Side-chain edits to an antibody Fv against ribosomal protein cS23

A tryptophan stands out among the aliphatic and charged residues of a largely helical site on small ribosomal subunit protein cS23 from Euglena myxocylindracea. The binder designed against this target is a 230-residue antibody Fv. All structures and binding changes come from computational prediction, with none measured in the laboratory.

Target sequence: MQKFVWKVVCLENKIAICLDQQLADKTSPVTEYFFWPQSDAWDELNKLLESKPWITLSNRIFVLNILTDLINYWDEKKSFDQSDWPLLKEKFPDVVFIYIK

Starting design: VH: QVQLVQSGAEVKKPGASVKVSCKGSGYTFTRSYMHWVRQAPGQRLEWIGEIFPGDSNTKYNQKFKGRVTLTVDISASTAYMELSSLRSEDTAVYYCARRDPRTYGLIWGQGTLVTVSS VL: DVVMTQSPLSLPVTPGEPASISCRSSQSLVIGKGVYQLNWYLQKPGQSPQLLIYGGPVRASGVPDRFSGSGSGTDFTLKISRVEAEDVGVYYCMQNFQKPYTFGQGTKVEIK

Predicted starting complex, target first:
């Protein structure tokens, strides 16, 4: 089973998003960082993942559904700060938040 | 394994309220949306609304015009749906359903028949 | 609201033969290339609905290979390559693209 993890940097007025692949006890990059909402990070990430033949459709949908939930929540809030951290961990237990300003 | 166990059937008069419970197990209750869906005899499945137990944030189908309230009791891992001002058209089987965040698929409870009759 | 329309509403089948159910949405459910917010459920007699297909074409865990989903834009199809007696029940498509989430009318599959 393929394992993937989203990594997210929470910045003022945007989030930066990339996907890593979990390989045993370490990760390796699958994508570069894309920014939301200044670019359509969802569409860019979907296209990039679809172009990688070793990523199964079911795993791509798994990670994209988590990303969709994250982006929709960001769009409701428009920013994340440190007071959001407990709820972000509840909503997105499989996302690694690298920085929340 | 995910299981949702709902409260038993109810018979109500028009104008009354009903509160259906749904106890979840086999997953982290605070980390999954709980949905409510109903099916009246001969009718489509209808989405009523959703609640995220972690913050009690709700979204409702406008069709129910503020007659529905979704709540949770985190300590009991139980979600509740209360429907007020009951009409005969509200006679239906009411389901709770847990949304899997990876598939967006629903895992449904057994259903609760609510009968509204004079 | 996104209107979901299924056809046929009643589908009598002979075991061993293929079956096909159509679902059409009033607007596109596509959120990216090859990804659409359309699920299929089967409600067997006396049971609650069970997930068959999610994300458009993906089979849920434990669902036999005879079930497949396909579609594009607003037109979606569930196929059963060889119907078995245990496949009887009502099949529903559901969009989870836009709230309120909505279902098709259901397609009753029964043995003739």
């Amino acid at each position: 089973m393929q394992k993937f993890v989203w990594k997210v940097v929470c910045l003022e007025n945007k989030i930066a998003i990339c996907l890593d692949q979990q390989l045993a006890d370490k990760t390796s990059p699958v994508t570069e960082y894309f920014f939301w909402p200044q670019s359509d990070a969802w569409d860019e990430l979907n296209k990039l993942l679809e172009s990688k033949p070793w990523i199964t459709l079911s795993n791509r949908i798994f990670v994209l559904n988590i990303l969709t939930d994250l982006i929709n929540y960001w769009d409701e809030k428009k920013s994340f700060d440190q007071s959001d951290w407990p709820l972000l961990k509840e909503k997105f237990p499989d996302v690694v938040f690298i920085y929340i300003k | 394994q995910v299981q949702l166990v709902q409260s038993g059937a109810e018979v109500k008069k028009p104008g009354a309220s009903v509160k259906v419970s749904c106890k979840g197990s086999g997953y982290t209750f605070t980390r999954s949306y709980m949905h409510w869906v109903r099916q009246a005899p001969g009718q489509r499945l209808e989405w009523i609304g959703e609640i995220f137990p972690g913050d009690s944030n709700t979204k409702y189908n406008q069709k129910f015009k503020g007659r529905v309230t979704l709540t949770v009791d985190i300590s009991a891992s139980t979600a509740y749906m209360e429907l007020s001002s009951l009409r005969s058209e509200d006679t239906a089987v009411y389901y709770c359903a847990r949304r899997d965040p990876r598939t967006y698929g629903l895992i449904w409870g057994q259903g609760t028949l609510v009968t509204v009759s004079s | 609201d996104v209107v979901m329309t299924q056809s046929p509403l009643s589908l009598p089948v002979t075991p061993g033969e293929p079956a096909s159910i159509s679902c059409r949405s009033s607007q596109s459910l596509v959120i990216g290339k090859g990804v659409y917010q359309l699920n299929w459920y089967l409600q067997k007699p006396g049971q609650s609905p069970q997930l068959l297909i999610y994300g458009g074409p993906v089979r849920a865990s434990g669902v036999p290979d005879r079930f497949s989903g396909s579609g594009s834009g607003t037109d979606f199809t569930l196929k059963i390559s060889r119907v078995e007696a245990e496949d009887v029940g009502v099949y529903y498509c559901m969009q989870n693209f836009q709230k309120p989430y909505t279902f098709g009318q259901g397609t009753k599959v029964e043995i003739k």

Numbering is sequential along each chain. Binder residues carry the prefix VH or VL, and unprefixed residues belong to the target. Each round edits the best design so far, called the reference, and is compared with it.

Round 1, with histidine in place of VH Thr30 and arginine in place of VH Tyr104, leaves predicted binding about the same. In CDR-H1, histidine keeps threonine's hydrogen bond to Glu90. In CDR-H3, arginine still lies against Asn65 and trades a hydrogen bond to Asp69 for a salt bridge, while VH Asp55 loses its bridge to Lys91. These changes may cancel, and neither edit is kept.

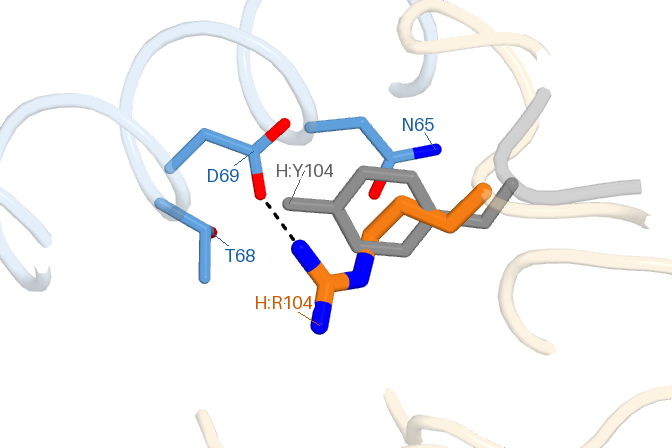
Arginine in place of VH Tyr104, with the old side chain gray, the new one orange, and target residues Asn65, Thr68 and Asp69 blue. These views use one predicted model apiece and draw its polar contacts as dashes; a bond that most other predictions lack is treated as absent in the text.

Round 2 puts leucine in place of VL Ile31 and aspartate in place of VL Gly34, both in CDR-L1. The predicted verdict is an equivalent binder. Leucine rests on Trp42 as isoleucine did, and aspartate adds contact with Leu57, but packing on Phe62 thins elsewhere. The reference stands.

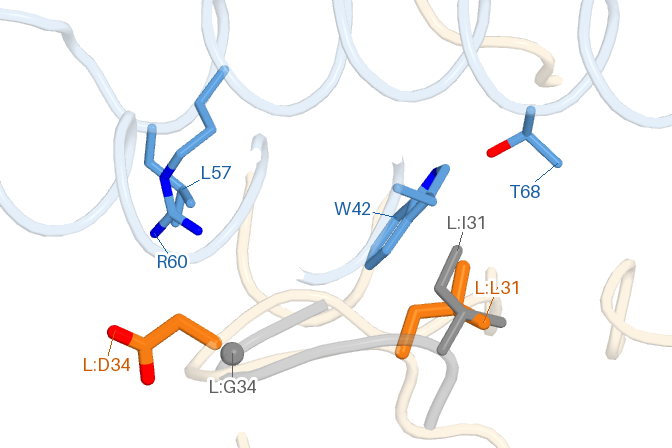
Leucine in place of VL Ile31 and aspartate in place of VL Gly34, with Trp42, Leu57 and Arg60.

In round 3, glutamate in place of VH Arg102 and isoleucine in place of VL Val35 together enhance predicted affinity. Where valine touched Trp42, isoleucine meets Leu57, Arg60 and Ile61, a plausible home for a larger nonpolar group. In CDR-H3, glutamate only grazes Phe62 and gives up arginine's salt bridge to Asp94 and backbone hydrogen bond to Asn65. Neither edit can be credited alone, and both enter the reference.

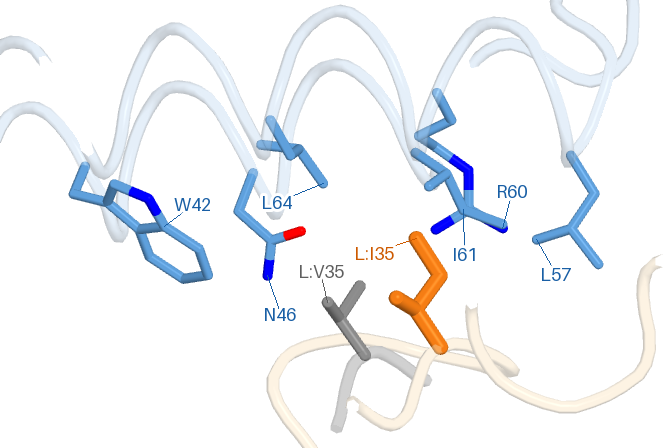
Isoleucine in place of VL Val35, with Trp42, Leu57, Arg60 and Ile61.

The round 4 variant, tryptophan in place of VL Gly34, is predicted to be a weaker binder. Glycine hardly reached the target, whereas the indole hydrogen-bonds to Glu50 and lies against Glu50 and Arg60. Neighbouring VL Lys33, however, loses its packing on Glu50 and its backbone hydrogen bond to Arg60. The bulky ring seems to displace useful contacts, and it is dropped.

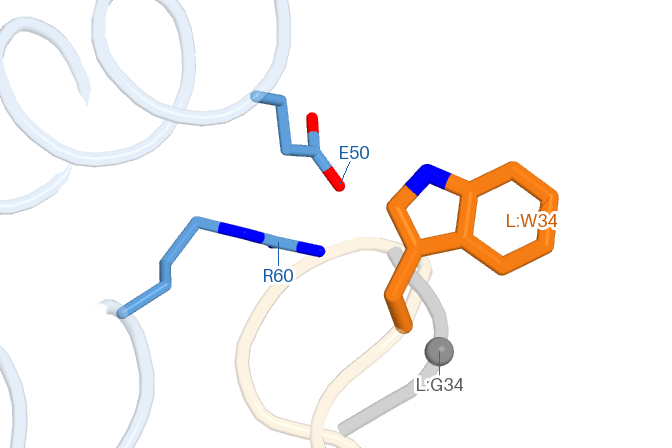
Tryptophan in place of VL Gly34, with Glu50 and Arg60.

For round 5, with leucine in place of VL Ile31 and alanine in place of VL Gly32, the modelled interface binds slightly better. Leucine keeps the Trp42 contact, adds a backbone hydrogen bond to it and reaches Leu64. Alanine, like glycine, only skims the target, though it could restrain the loop. Both edits are carried forward.

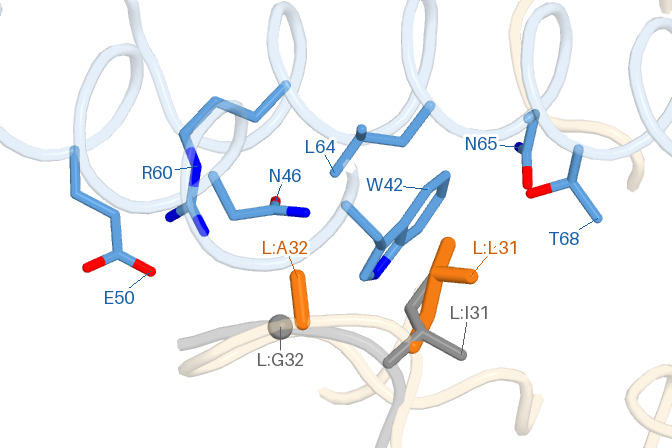
Leucine in place of VL Ile31 and alanine in place of VL Gly32, with Trp42, Asn46 and Leu64.

Round 6, with arginine in place of VH Glu102 and isoleucine in place of VL Leu31, does not appreciably move predicted binding. Arginine touches Phe62, as glutamate now does, and recovers its bonds to Asn65 and Asp94. Isoleucine loses Leu64 and most of the hold on Trp42. The reference is unchanged.

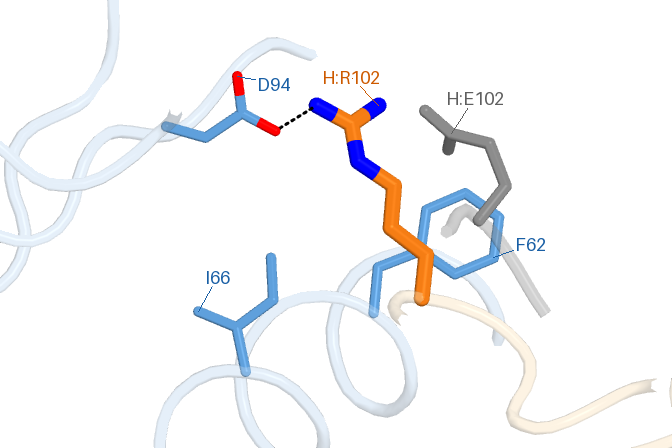
Arginine in place of VH Glu102, with Phe62, Ile66 and Asp94.

Round 7 tests isoleucine in place of VL Leu31 alone, and the computed verdict is an equivalent binder. The backbone hydrogen bond to Trp42 survives, while packing on Trp42 and Leu64 fades at no evident cost. The two isomers thus appear interchangeable here, which suggests that the arginine in round 6 also makes little difference. Leucine stays.

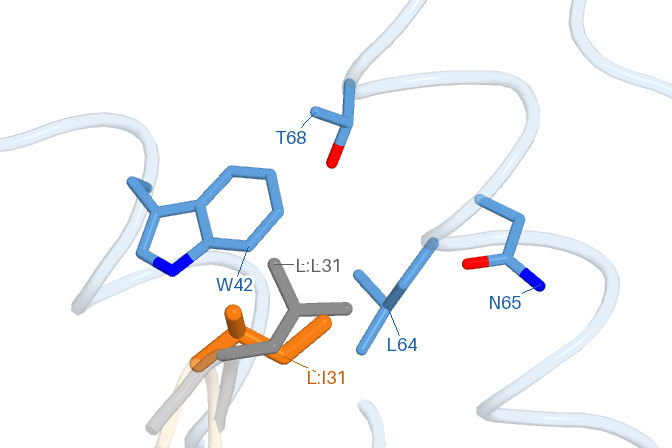
Isoleucine in place of VL Leu31, with Trp42, Leu64, Asn65 and Thr68.

In round 8, leucine in place of VL Val58 is neutral with respect to predicted affinity. The longer CDR-L2 side chain keeps Leu57 and Ile61 and adds Ser58. Other contacts lapse, including that of framework residue VL Tyr54 with Ile61, perhaps offsetting the addition. Valine is retained.

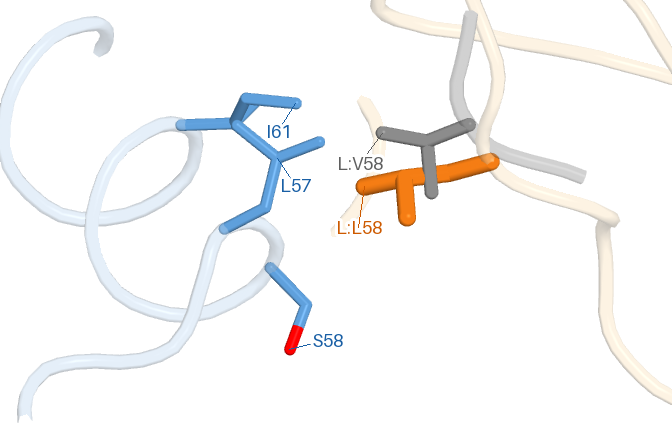
Leucine in place of VL Val58, with Leu57, Ser58 and Ile61.

The round 9 variant, with glutamate in place of VH Phe52 and methionine in place of VH Glu102, is modelled as an equally effective binder. In CDR-H2, aromatic packing against Glu90 and Lys91 gives way to a salt bridge with Lys91, and VH Arg31 switches its own bridge from Glu90 to Asp94. Methionine keeps Phe62 and adds a backbone hydrogen bond to Asn65. Neither edit is adopted.

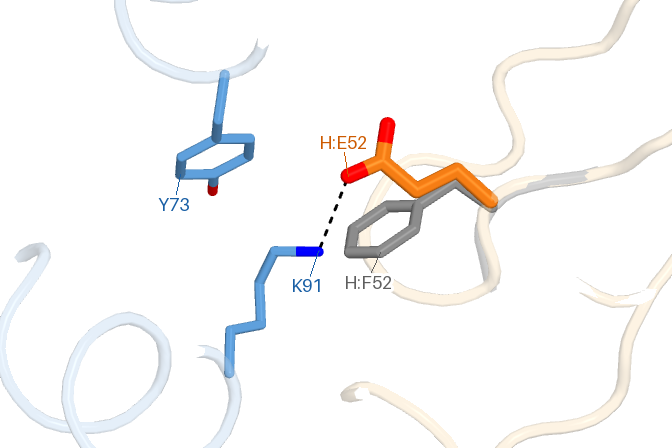
Glutamate in place of VH Phe52, with Tyr73 and Lys91, and the old binder laid onto the new pose.

For round 10, with arginine in place of VH Tyr104 and leucine in place of VL Val58, the interface is predicted to bind far worse. Arginine pairs with Asp69 and bonds to the Asn65 backbone, and leucine again adds Ser58, but contacts with Pro93, Trp42 and Ile61 are lost elsewhere. Because leucine alone is neutral, the fault probably lies with arginine or the combination, although round 1 tolerates arginine in another setting. Both edits are discarded.

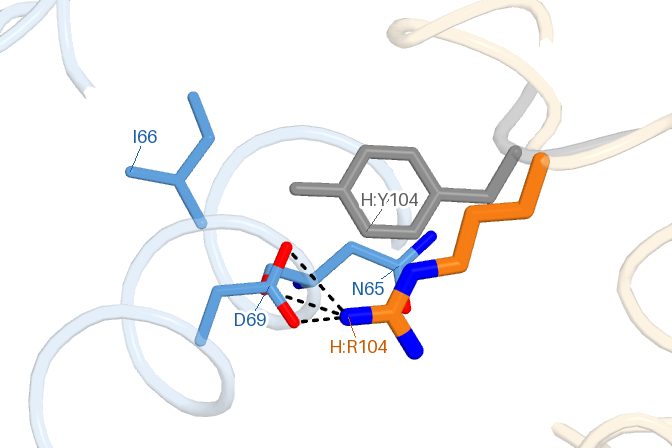
Arginine in place of VH Tyr104, with Asn65, Ile66 and Asp69.

Round 11, with valine in place of VL Ile35, leaves expected binding about level. The shorter side chain keeps Ile61 but loses Leu57 and Arg60, while VH Glu102 gains a salt bridge to Lys3. Isoleucine remains in the reference, though its extra packing looks dispensable here and the source of the round 3 gain stays unresolved.

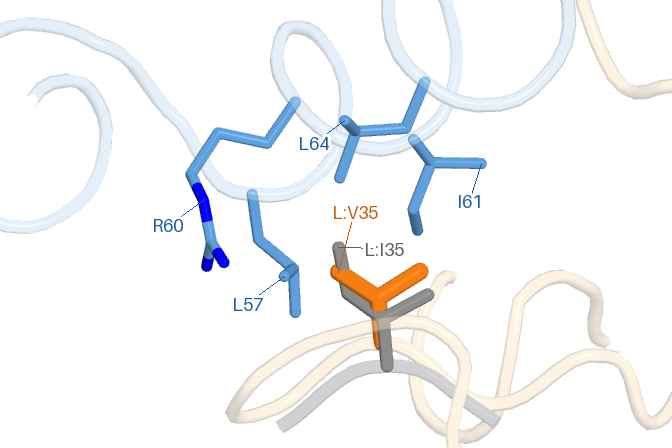
Valine in place of VL Ile35, with Leu57, Arg60, Ile61 and Leu64.

Round 12 puts tyrosine in place of VL Ala32 and leucine in place of VL Ile35. The predicted verdict is an impaired binder. Tyrosine settles against Asn46 and hydrogen-bonds to Glu50, while leucine holds Arg60 but releases Leu57 and Ile61. VL Lys33 loses the same contacts as in round 4, so crowding by an adjacent ring is a plausible cause, though leucine may contribute. The reference stands.

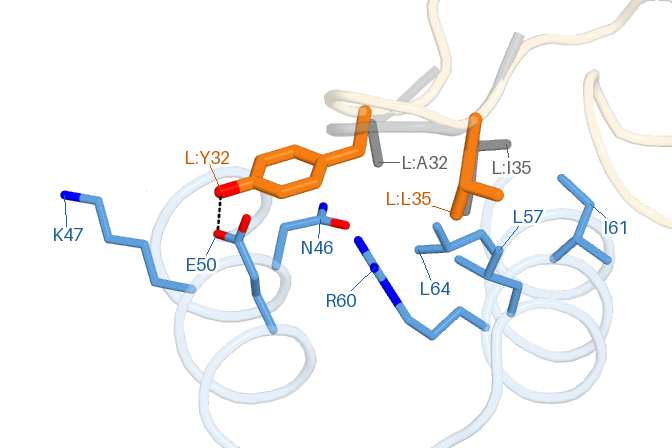
Tyrosine in place of VL Ala32 and leucine in place of VL Ile35, with Asn46, Glu50, Leu57, Arg60 and Ile61.

In round 13, phenylalanine in place of VL Leu31 enhances predicted affinity. The ring keeps Trp42 and Leu64 and extends to Asn65 and Thr68. Its broad face probably covers this helical surface more fully, outweighing the loss of the backbone hydrogen bond to Trp42 and of the salt bridge from VH Lys59 to Glu76. This single edit joins the reference.

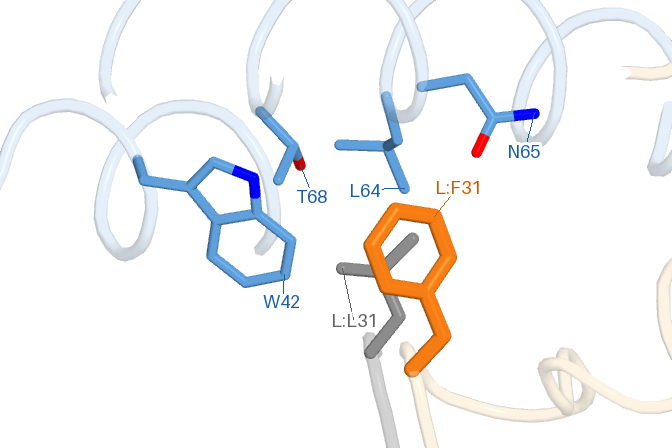
Phenylalanine in place of VL Leu31, with Trp42, Leu64, Asn65 and Thr68.

The round 14 variant, with arginine in place of VH Glu102 and glycine in place of VL Ala32, is computed to be a weaker binder. Arginine keeps Phe62 and reaches Met1 and Asn59, without its earlier bridge to Asp94. Glycine makes little contact, VL Phe31 loses Thr68, and VL Pro57 loses Leu57. A looser CDR-L1 could be responsible, but the two edits are not separated, and neither is kept.

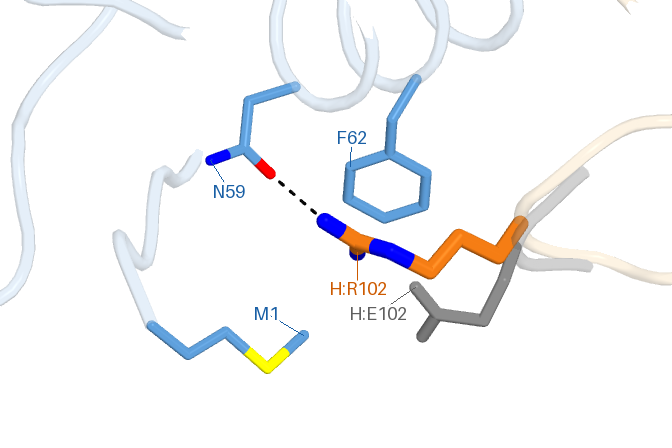
Arginine in place of VH Glu102, with Met1, Asn59 and Phe62.

For round 15, with arginine in place of VH Thr30 and threonine in place of VH Tyr104, the modelled interface binds far worse. The new arginine forms a salt bridge to Glu90 as VH Arg31 loses its own, so the charge pair is merely transferred. The new threonine still touches Asn65 but seems too short to reach Asp69, which tyrosine both covered and hydrogen-bonded. The pair is rejected.

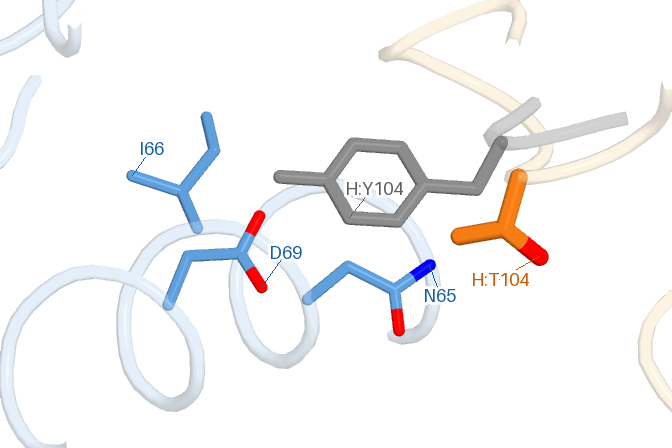
Threonine in place of VH Tyr104, with Asn65, Ile66 and Asp69.

Round 16, with histidine in place of VH Tyr104, merits a look because it impairs predicted binding on its own. Histidine preserves the Asn65 contact and the hydrogen bond to Asp69 but no longer packs against that aspartate, and VH Arg31 again loses its bridge to Glu90. A hydrogen bond alone apparently cannot replace the larger phenolic ring, so tyrosine stays.

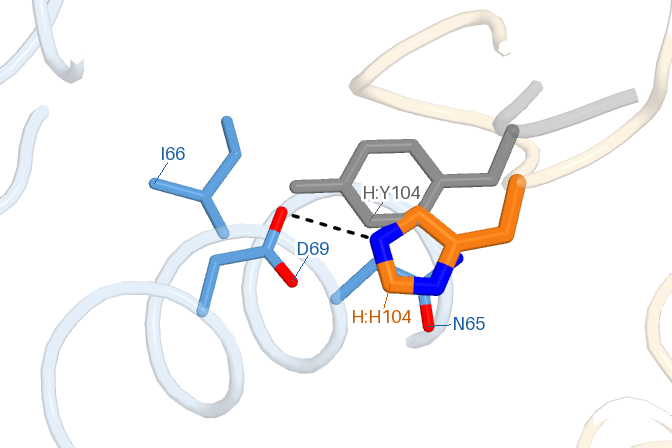
Histidine in place of VH Tyr104, with Asn65, Ile66 and Asp69.

Round 17 puts glutamine in place of VH Phe52 and arginine in place of VH Tyr104. The computed verdict is an impaired binder. Glutamine gives up the ring's packing on Glu90 and Lys91, and VH Arg31 leaves Glu90. Arginine engages Asn65 and Thr68 and pairs with Asp69. Losing either aromatic ring could explain the decline, and neither edit is retained.

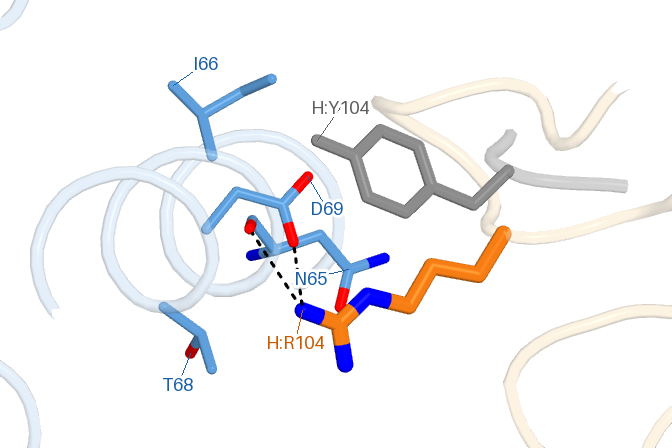
Arginine in place of VH Tyr104, with Asn65, Ile66, Thr68 and Asp69.

The best design overall is the reference from round 13, which differs from the start by VH Glu102, VL Phe31, VL Ala32 and VL Ile35. It is predicted to bind far better than the starting design, and its interface is modelled with confidence.

Final design: VH: QVQLVQSGAEVKKPGASVKVSCKGSGYTFTRSYMHWVRQAPGQRLEWIGEIFPGDSNTKYNQKFKGRVTLTVDISASTAYMELSSLRSEDTAVYYCARRDPETYGLIWGQGTLVTVSS VL: DVVMTQSPLSLPVTPGEPASISCRSSQSLVFAKGIYQLNWYLQKPGQSPQLLIYGGPVRASGVPDRFSGSGSGTDFTLKISRVEAEDVGVYYCMQNFQKPYTFGQGTKVEIK

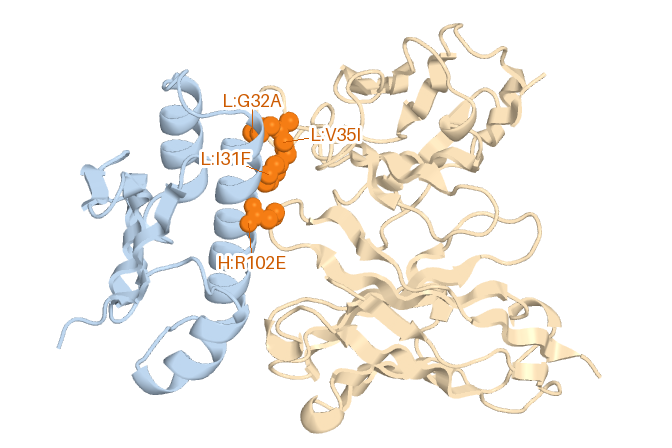
The final complex, with the target pale blue, the binder pale orange, and side chains that differ from the start as orange spheres.

The predictions favor an aromatic ring from each chain beside Asn65. VL Phe31 spans Trp42, Leu64, Asn65 and Thr68 and is the only gain traced to a single edit. VH Tyr104 combines packing with a hydrogen bond to Asp69, which also pairs with VH Arg99. Around them, VH Thr30, VH Arg31, VH Phe52 and VH Asp55 meet Glu90 and Lys91 with hydrogen bonding, complementary charge and ring packing. Leu57 and Ile61 suit modest aliphatic side chains, with isoleucine or valine accepted at VL position 35 and valine or leucine at VL position 58. No clear preference emerges at VH position 102.

The predictions disfavor large rings at VL positions 32 and 34, where small residues leave VL Lys33 free to engage Glu50 and Arg60. They also argue against replacing VH Tyr104, since variants carrying histidine, threonine or arginine there at best match their reference. An added salt bridge or hydrogen bond offers little expected benefit on this target when it displaces contacts that the binder already makes.